# Shaping an antibody Fv against an archaeal PRC-barrel protein

A tryptophan, the only one in the target's sequence, sits in a short helical stretch beside an arginine and a phenylalanine. Strands and lysine-rich loops surround it. This site belongs to a PRC-barrel domain-containing protein from Archaea, and the binder is an antibody Fv. All structures and outcomes here are computational predictions that no experiment has tested.

Target sequence: MLEEASELMGLQVYTSAGIYLGNVTNLVIDIDKKKVEGLFINETNPLLVEESKAVSVPFRWIQSIGDIIILRYFPKRVSSKKPAAKI

Starting design: VH: EVQLVESGGGLVQPGGSLRLSCAASGFNISKYYMNWVRQAPGKGLEWVSYIELVLGDTYYADSVKGRFTISRDNAKNSLYLQMNSLRAEDTAVYYCARELPPTEDRPPGLDLEYWGQGTLVTVSS VL: DIVMTQSPLSLPVTPGEPASISCRSSQSLLDSLGYELLDWYLQKPGQSPQLLIYLLSNRASGVPDRFSGSGSGTDFTLKISRVEAEDVGVYYCMQSYHLLTFGQGTRLEIK

A model of the two together, with the target as the first chain:
């Protein structure tokens, strides 16, 4: 739902270990299915993502949404060029 | 210990309805992707439905879309499958299945790690 | 719909010999994260299915290393380096790229 999706904007995102990742800046939407496919985070915590690069977090990586978003999974360190397969 | 126990199967006439239940223990159902998978006697596995974790969106195989409804009750730690307009080809053992959860080194997927014992649904005149 | 086609459908094997099961998908199962979204399941006689291999090549907990999965794109293979009597059952591949679809199954039998 677009109304539910707008409530995600600006929320803080944390890993399951409680480490701050960044704030939701955009949503990834599947237009054909009219569903939210992921969260886009423009500025990330450099401890988690090399060079604080933007990331797209698939929706199935989310554990819960409340005042903050808690992820059920995030790689220990995301390289800007490494495929997720090695994780 | 993770356990999934299906119930509610039985004999029903074509066009009838049944509601299957899957009681979960050893984990909180609200934190995992849950699935129904069925197997007609002597036949292979067929995925039926899953319910999405966070927003609760529901997904169905084409063979059951519009007739079956998956739901969950987090307070009762249970998954349900409401089956309407039943047909002979719906005769099967119905399994409840839980996803393989992510680890530090492994992202979440729709891999079906835990399965219940199944409950038999027979649709016959 | 993604169609999953297995071959052979029946596979008699002498104990101690290798076995190989093929699975072909009607489209690529490679996701944007680099994962091949292909699983293998085993259903032993009289039992519920069990996860054997997930994400192409990763063995589920308790699965012996004689089981291995490989492939890419649309062509996938499950290999058993030395078949044991406990390996009898029906093997299913499954895609999870778009919804979930099982192959029709391969019955492995001891000969």
């Amino acid at each position: 739902m677009l109304e539910e999706a707008s409530e995600l904007m600006g929320l803080q995102v944390y890993t399951s270990a409680g480490i701050y990742l960044g704030n939701v800046t955009n949503l990834v939407i599947d237009i054909d299915k009219k569903k939210v496919e992921g969260l886009f985070i423009n500025e990330t915590n450099p401890l988690l993502v090399e060079e604080s690069k933007a990331v797209s977090v698939p929706f199935r990586w989310i554990q819960s949404i409340g005042d903050i978003i808690i992820l059920r999974y995030f790689p220990k360190r995301v390289s800007s060029k490494k495929p997720a397969a090695k994780i | 210990e993770v356990q999934l126990v299906e119930s509610g199967g039985g004999l029903v006439q074509p066009g009838g309805s049944l509601r299957l239940s899957c009681a979960a223990s050893g984990f909180n159902i609200s934190k995992y992707y849950m699935n129904w998978v069925r197997q007609a006697p002597g036949k292979g596995l067929e995925w039926v439905s899953y319910i999405e974790l966070v927003l609760g969106d529901t997904y169905y195989a084409d063979s059951v879309k519009g007739r079956f409804t998956i739901s969950r009750d987090n307070a009762k730690n249970s998954l349900y499958l409401q089956m309407n307009s039943l047909r002979a080809e719906d005769t099967a053992v119905y399994y409840c299945a839980r996803e393989l959860p992510p680890t530090e080194d492994r992202p979440p997927g729709l891999d079906l790690e835990y399965w219940g014992q199944g409950t038999l649904v027979t649709v016959s005149s | 719909d993604i169609v999953m086609t297995q071959s052979p459908l029946s596979l008699p094997v002498t104990p101690g010999e290798p076995a190989s099961i093929s699975c072909r998908s009607s489209q690529s199962l490679l996701d944007s994260l680099g994962y091949e979204l292909l699983d293998w399941y085993l259903q032993k006689p009289g039992q519920s299915p069990q996860l054997l291999i997930y994400l192409l090549s990763n063995r589920a907990s308790g699965v012996p290393d004689r089981f291995s999965g490989s492939g890419s794109g649309t062509d996938f293979t499950l290999k058993i380096s030395r078949v044991e009597a406990e390996d009898v059952g029906v093997y299913y591949c499954m895609q999870s790229y778009h919804l979930l679809t099982f192959g029709q199954g391969t019955r492995l039998e001891i000969k």

Binder residues carry the prefix HC (heavy chain) or LC (light chain), and unprefixed residues belong to the target. Numbering runs sequentially along each chain. Each variant is built on, and compared with, the best design so far, called the incumbent.

At the start, CDR-H2 lies against the target's K35, F59, I62 and I65. CDR-H3 meets R60, W61, R72, Y73 and K76, while CDR-L1 reaches W61.

## 1. HC E104->D and HC P107->I

These CDR-H3 substitutions are predicted to be deleterious. In the incumbent, HC E104 forms a salt bridge with K76, and HC P107 rests against W61 and Y73. The variant cannot be placed reliably, so its contacts are unknown. Aspartate shortens the reach of the charge and isoleucine removes proline's backbone restraint, either of which could matter. The starting design stays.

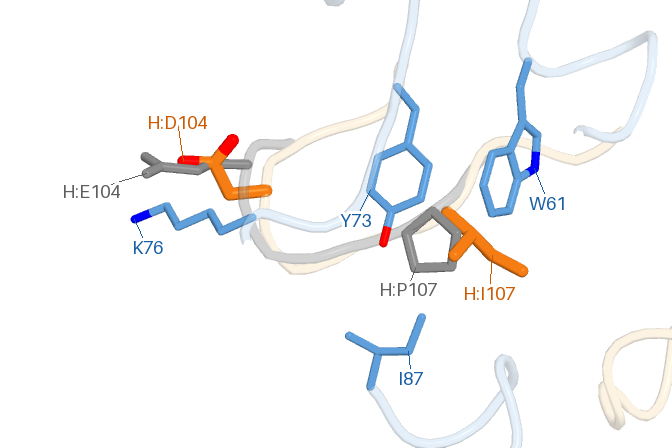
HC E104->D and HC P107->I near W61, Y73 and K76, with old side chains gray, new ones orange and target residues blue. Only one of the repeated predictions is pictured each time, with dashes for its possible hydrogen bonds; the text follows the consensus of the predictions, so the two can differ.

## 2. HC L55->V and HC D57->Q

With this pair in CDR-H2, the modelled interface improves. HC V55 touches F59, as the leucine did. HC D57 lay against K35, whereas the longer, neutral HC Q57 also reaches M1 and V36 and hydrogen bonds to the V36 backbone. Next door, HC T58 gains a backbone hydrogen bond with K35, although HC P108 loses one with R60.

An amide suits a strand's exposed backbone because it can both donate and accept hydrogen bonds. That is a plausible source of the gain, but the substitutions are not tested separately. Both enter the incumbent.

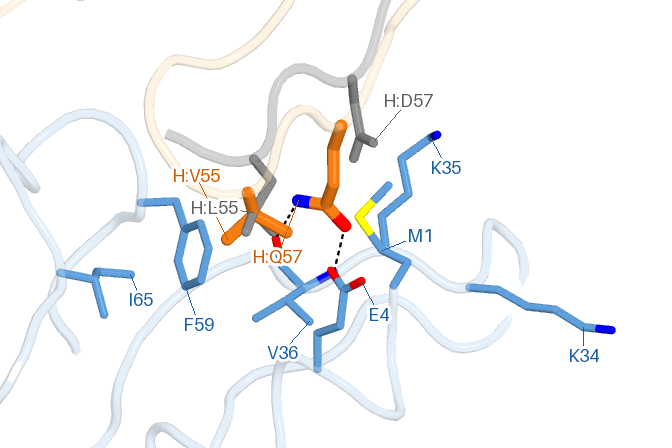
HC D57->Q and HC L55->V with K35, V36 and F59.

## 3. HC K31->N and HC E52->K

This variant is predicted to bind much worse and is discarded. HC K31, in CDR-H1, only grazes Q63 and R72, while HC E52, in CDR-H2, lies against F59. No dependable arrangement emerges for the new complex. Replacing an acid with lysine near R60 may create repulsion, though the asparagine cannot be cleared.

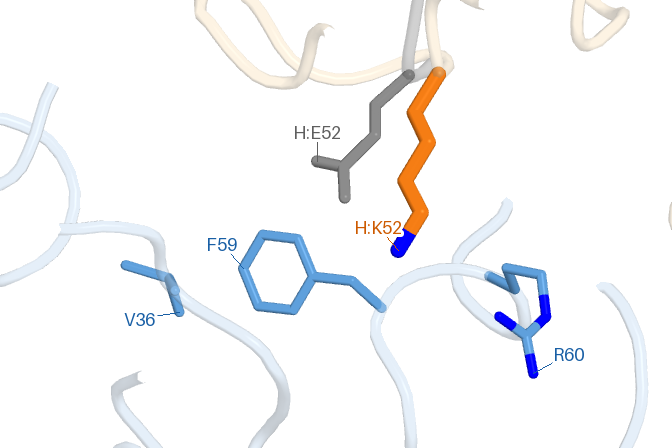
HC E52->K, laid onto the earlier design's pose, with V36, F59 and R60.

## 4. HC D105->T and HC P107->L

These CDR-H3 substitutions are predicted to destabilize the complex severely. The incumbent has HC D105 in a salt bridge with K76 and HC P107 against Y73. The variant's position on the target is too uncertain to read contacts from. As in variant 1, an acid and HC P107 change together, so the proline may shape the loop, but its role is not isolated. Neither substitution is kept.

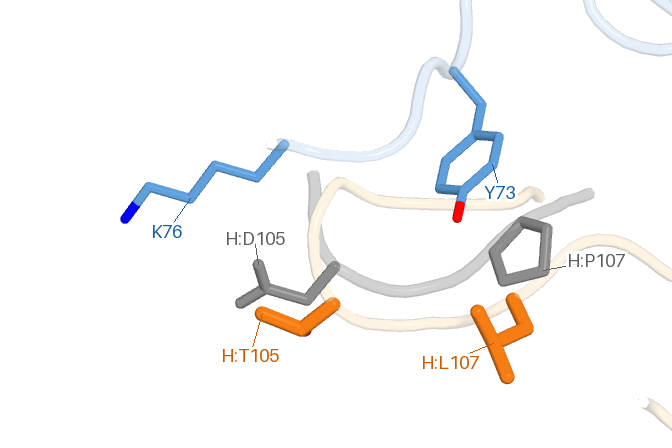
HC P107->L and HC D105->T with Y73 and K76.

## 5. HC P102->S

Serine at this CDR-H3 position is predicted to be harmful. The proline's contact with R72 gives way to a hydrogen bond from serine to that residue's backbone. HC P108 also shifts, regaining its backbone hydrogen bond with R60 and its contact with R72, but no longer nestling against R60. The new hydrogen bonds apparently do not repay the loss of a rigid, nonpolar ring. HC P102 stays.

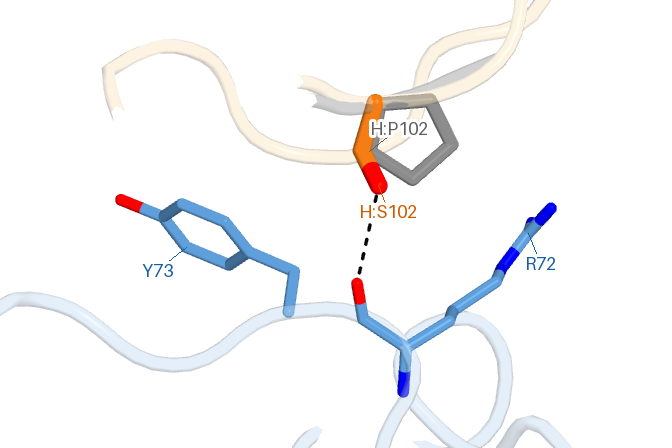
HC P102->S with R72 and Y73.

## 6. HC V55->L and LC L37->Y

Together, these substitutions are predicted to be strongly beneficial. The restored HC L55 in CDR-H2 meets F59, just as valine did. In CDR-L1, LC L37 had no consistent target contact, and LC Y37 just brushes R60. Meanwhile LC S96, in CDR-L3, gains a backbone hydrogen bond with R60.

Leucine may fill the hydrophobic patch better, and tyrosine may help organize the light chain around R60. These modest contact changes do not fully explain so large a gain. Both substitutions are carried forward.

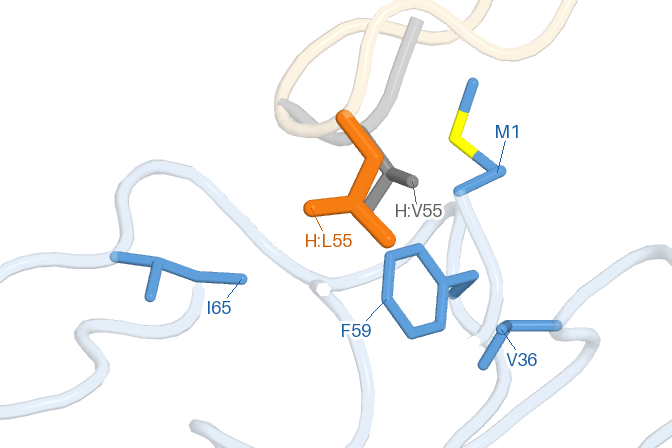
HC V55->L with V36, F59 and I65.

## 7. LC L33->I

This CDR-L1 swap is predicted to be neutral. Leucine contacts W61 and P75 and makes a backbone hydrogen bond with K82. Isoleucine keeps W61 and P75, lacks the hydrogen bond, and adds Y73 and I87. Either hydrophobic shape seems acceptable against these rings, and the incumbent is unchanged.

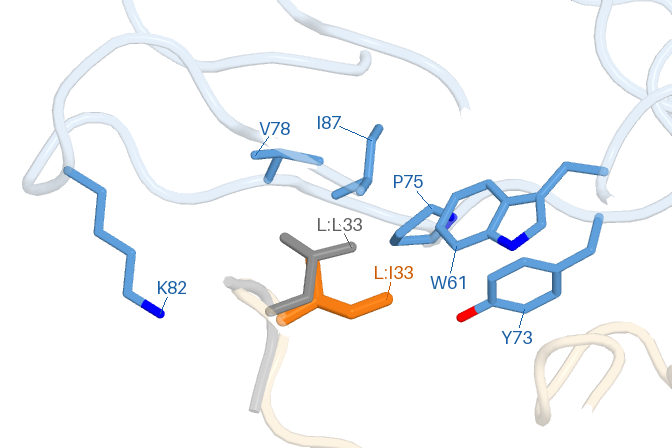
LC L33->I with W61, Y73, P75, K82 and I87.

## 8. LC S32->N and LC Y37->W

The modelled interface deteriorates with these CDR-L1 substitutions. LC S32 skimmed A84 and A85, and LC Y37 skimmed R60, but neither replacement holds a lasting target contact. The LC S96 hydrogen bond with R60 disappears, and R72 loses HC Y33 while gaining HC P108. The bulkier tryptophan may disturb the surroundings of R60, although asparagine could contribute too. The pair is dropped.

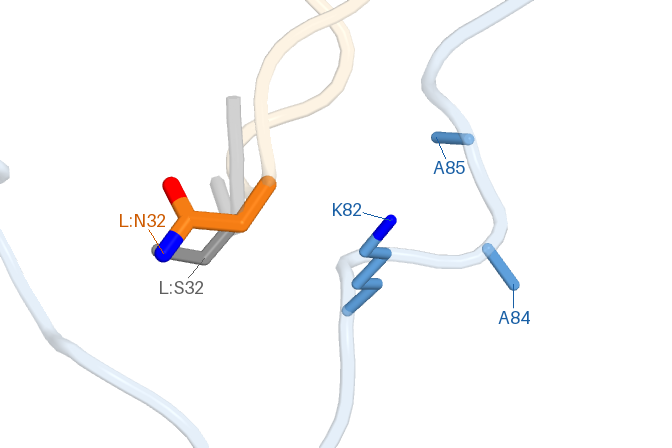
LC S32->N with K82, A84 and A85.

## 9. HC E52->I and HC V54->L

This CDR-H2 pair is predicted to be very harmful. HC I52 has only marginal contact with F59, where glutamate sat firmly. HC L54 keeps valine's contacts with I62 and I65 and adds F59, and HC Y33 gains a hydrogen bond to the R60 backbone.

Extra hydrophobicity is therefore no guarantee of a better interface. The loop may need glutamate's charge or valine's compactness, and it retains both.

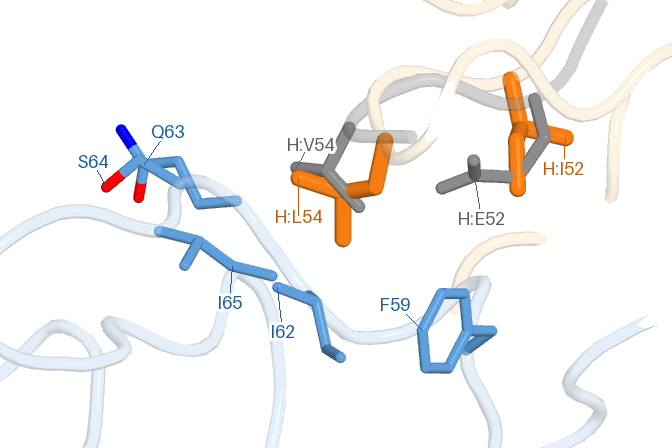
HC V54->L and HC E52->I with F59, I62 and I65.

## 10. HC K31->S

Shortening this CDR-H1 side chain is predicted to be harmless, with no clear benefit. Serine, like lysine, makes only glancing contact with Q63 and R72. Tolerance of a small polar residue here points toward HC E52->K as the likelier problem in variant 3. The incumbent keeps its lysine.

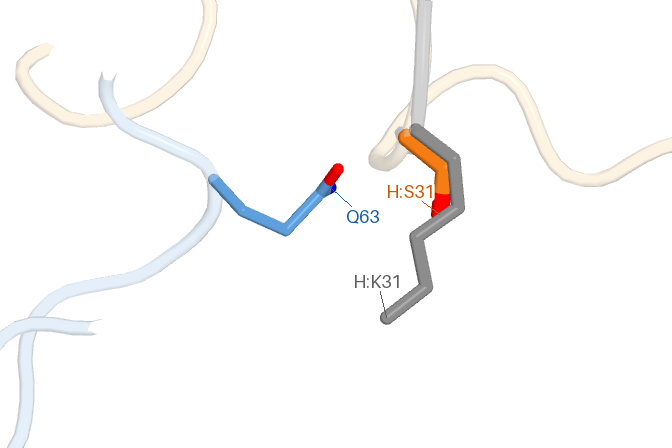
HC K31->S with Q63.

## 11. HC L110->S and LC Y35->F

Predicted binding is about the same with this pair. In CDR-H3, serine gives up the contact HC L110 made with R60. In CDR-L1, phenylalanine brushes Y73 as lightly as tyrosine did. HC P108 gains contact with R72, and the LC S96 hydrogen bond with R60 is lost. That bond thus looks dispensable here, a caution against using it alone to explain variants 6 and 8. Neither substitution is adopted.

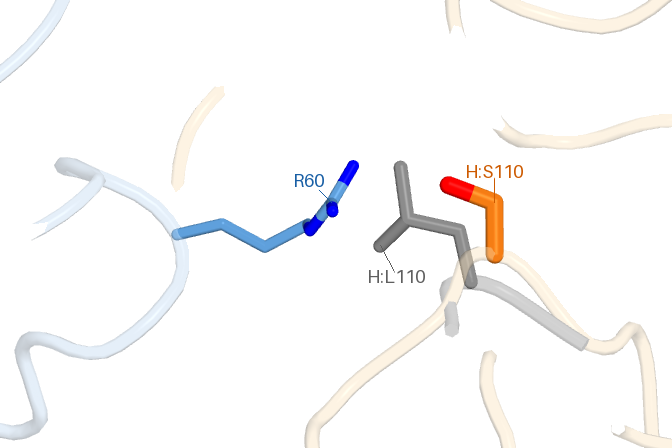
HC L110->S with R60.

## 12. HC L53->F

Phenylalanine at this CDR-H2 position is predicted to stabilize the complex. It contacts Q63 and R72, as leucine did, but a flat aromatic ring may fit their planar amide and guanidinium groups better. HC L55 now reaches I65, and HC P108 reaches R72.

The improvement comes even though HC E104 and HC D105 lose their salt bridges with K76, which suggests those pairings are not essential. This variant becomes the incumbent.

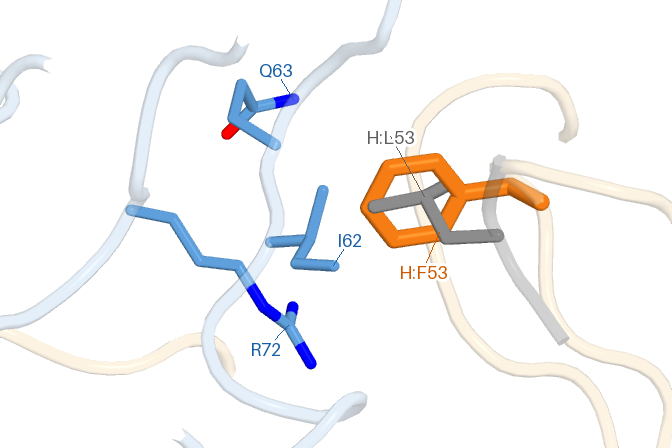
HC L53->F with I62, Q63 and R72.

## 13. HC E99->Q and LC L99->F

These substitutions are predicted to be highly deleterious. HC E99, in CDR-H3, forms a salt bridge with R72, whereas glutamine makes no persistent target contact. LC L99, in CDR-L3, grazed R60, and phenylalanine instead meets K33.

R72 also loses HC Y33 and HC F53, and F59 loses HC E52, as CDR-H2 picks up I62, A5 and V36. The salt bridge may hold the heavy chain in register, though the larger light-chain residue could also displace it. The incumbent stands.

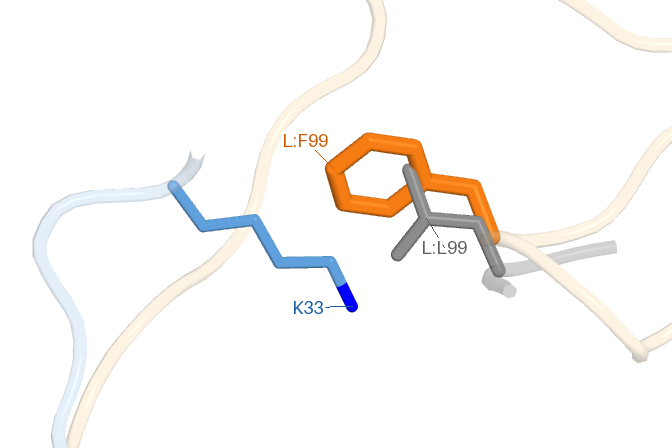
LC L99->F with K33.

## 14. HC E52->D and HC P108->A

The modelled interface deteriorates sharply when these residues shrink. In CDR-H2, aspartate scarcely reaches F59. In CDR-H3, HC P108 lay among R60, W61, R72 and Y73, but alanine retains only a faint touch on R60. HC Y33 and HC F53 again leave R72.

Losing the proline probably empties a central space, and keeping the charge at HC position 52 does not rescue the pair. Both substitutions are rejected.

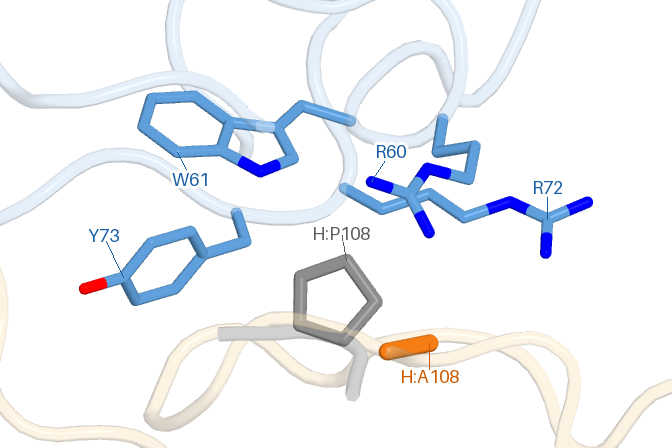
HC P108->A with R60, W61, R72 and Y73.

## 15. LC L33->E

An acid at this CDR-L1 position is predicted to be neutral. Glutamate keeps leucine's contact with P75 but loses W61, while HC D105 recovers its salt bridge with K76. Together with variant 7, this suggests a permissive edge position that need not be hydrophobic. Leucine remains.

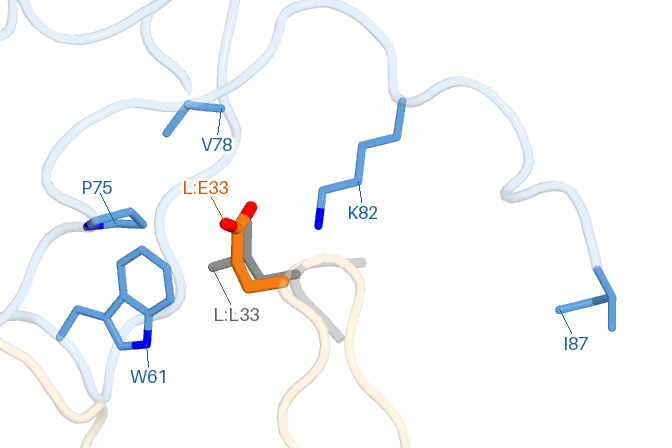
LC L33->E with W61 and P75.

## 16. HC F53->L and HC Q57->L

With leucine at both CDR-H2 positions, the Fv is predicted to bind far worse. HC L53 keeps R72 but loses Q63. HC L57 touches M1 and F59 instead of V36 and cannot make glutamine's side-chain hydrogen bond. The HC T58 backbone bond with K35 also goes, although HC E104 pairs with K76 again.

Undoing variant 12 should cost something, but the size of this drop suggests that the polar attachment to the strand matters too. The incumbent is retained.

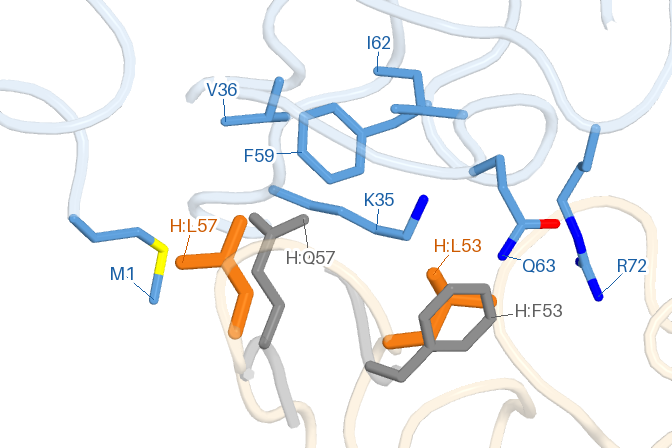
HC Q57->L and HC F53->L with K35, V36, F59, Q63 and R72.

## 17. HC Y59->H

Histidine at this CDR-H2 position is predicted to be deleterious. Both rings contact K35. HC E52 loses F59, while HC Q57 gains K35, HC E104 touches K76 and HC P108 gains a backbone hydrogen bond with R60. The contacts give no clear explanation, though tyrosine's larger, electron-rich ring may suit a lysine better. Tyrosine is kept.

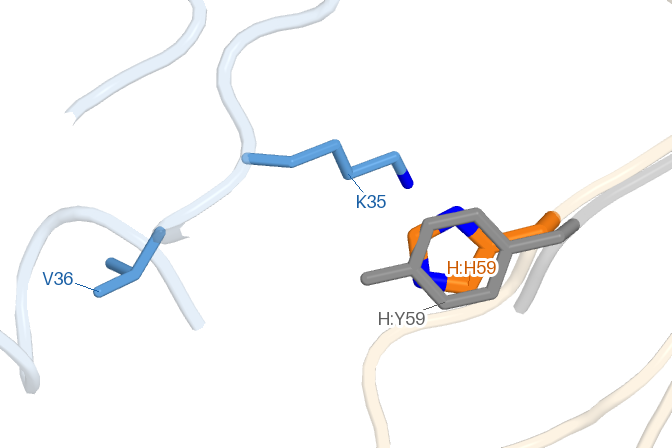
HC Y59->H with K35 and V36.

## The resulting design

The best design overall is variant 12, which differs from the start by HC L53->F, HC D57->Q and LC L37->Y. It is predicted to bind much better than the starting Fv, and its interface is modelled with confidence.

Final design: VH: EVQLVESGGGLVQPGGSLRLSCAASGFNISKYYMNWVRQAPGKGLEWVSYIEFVLGQTYYADSVKGRFTISRDNAKNSLYLQMNSLRAEDTAVYYCARELPPTEDRPPGLDLEYWGQGTLVTVSS VL: DIVMTQSPLSLPVTPGEPASISCRSSQSLLDSLGYEYLDWYLQKPGQSPQLLIYLLSNRASGVPDRFSGSGSGTDFTLKISRVEAEDVGVYYCMQSYHLLTFGQGTRLEIK

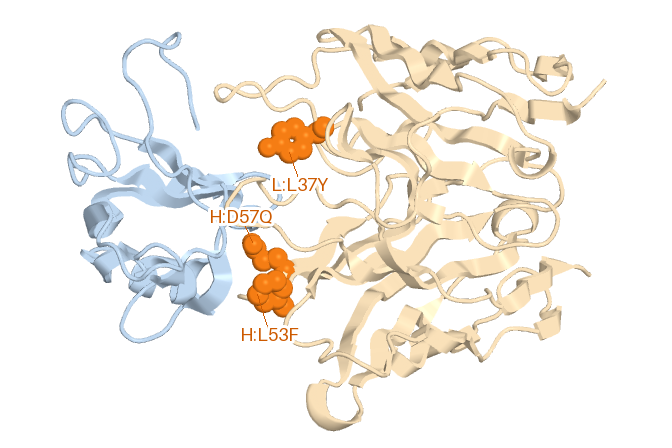
The whole final complex, with the target pale blue, the binder pale orange and side chains that differ from the start as orange spheres.

## What this target wants

The predictions favor a binder that surrounds R72, with an acid at HC 99, an aromatic ring at HC 53, and HC Y33 and HC P102 alongside. They also favor the CDR-H3 prolines HC P107 and HC P108 against W61 and Y73, with HC P108 reaching both R60 and R72.

Across F59, I62 and I65, the preferred arrangement is HC E52 beside the aliphatic HC V54 and HC L55. The K35 and V36 strand appears to suit a hydrogen-bonding amide at HC 57 and tyrosine at HC 59. Near R60, the favored design has tyrosine at LC 37. Many of these preferences come from paired substitutions and remain inferences, with the most direct evidence at HC 53, HC 59 and HC 102.

HC 31 and LC 33 tolerate change, and salt bridges with K76 look optional. The predictions argue against replacing these CDR-H3 prolines, altering HC E52, neutralizing HC E99, or trading the hydrogen bonds along the strand for hydrophobic contact.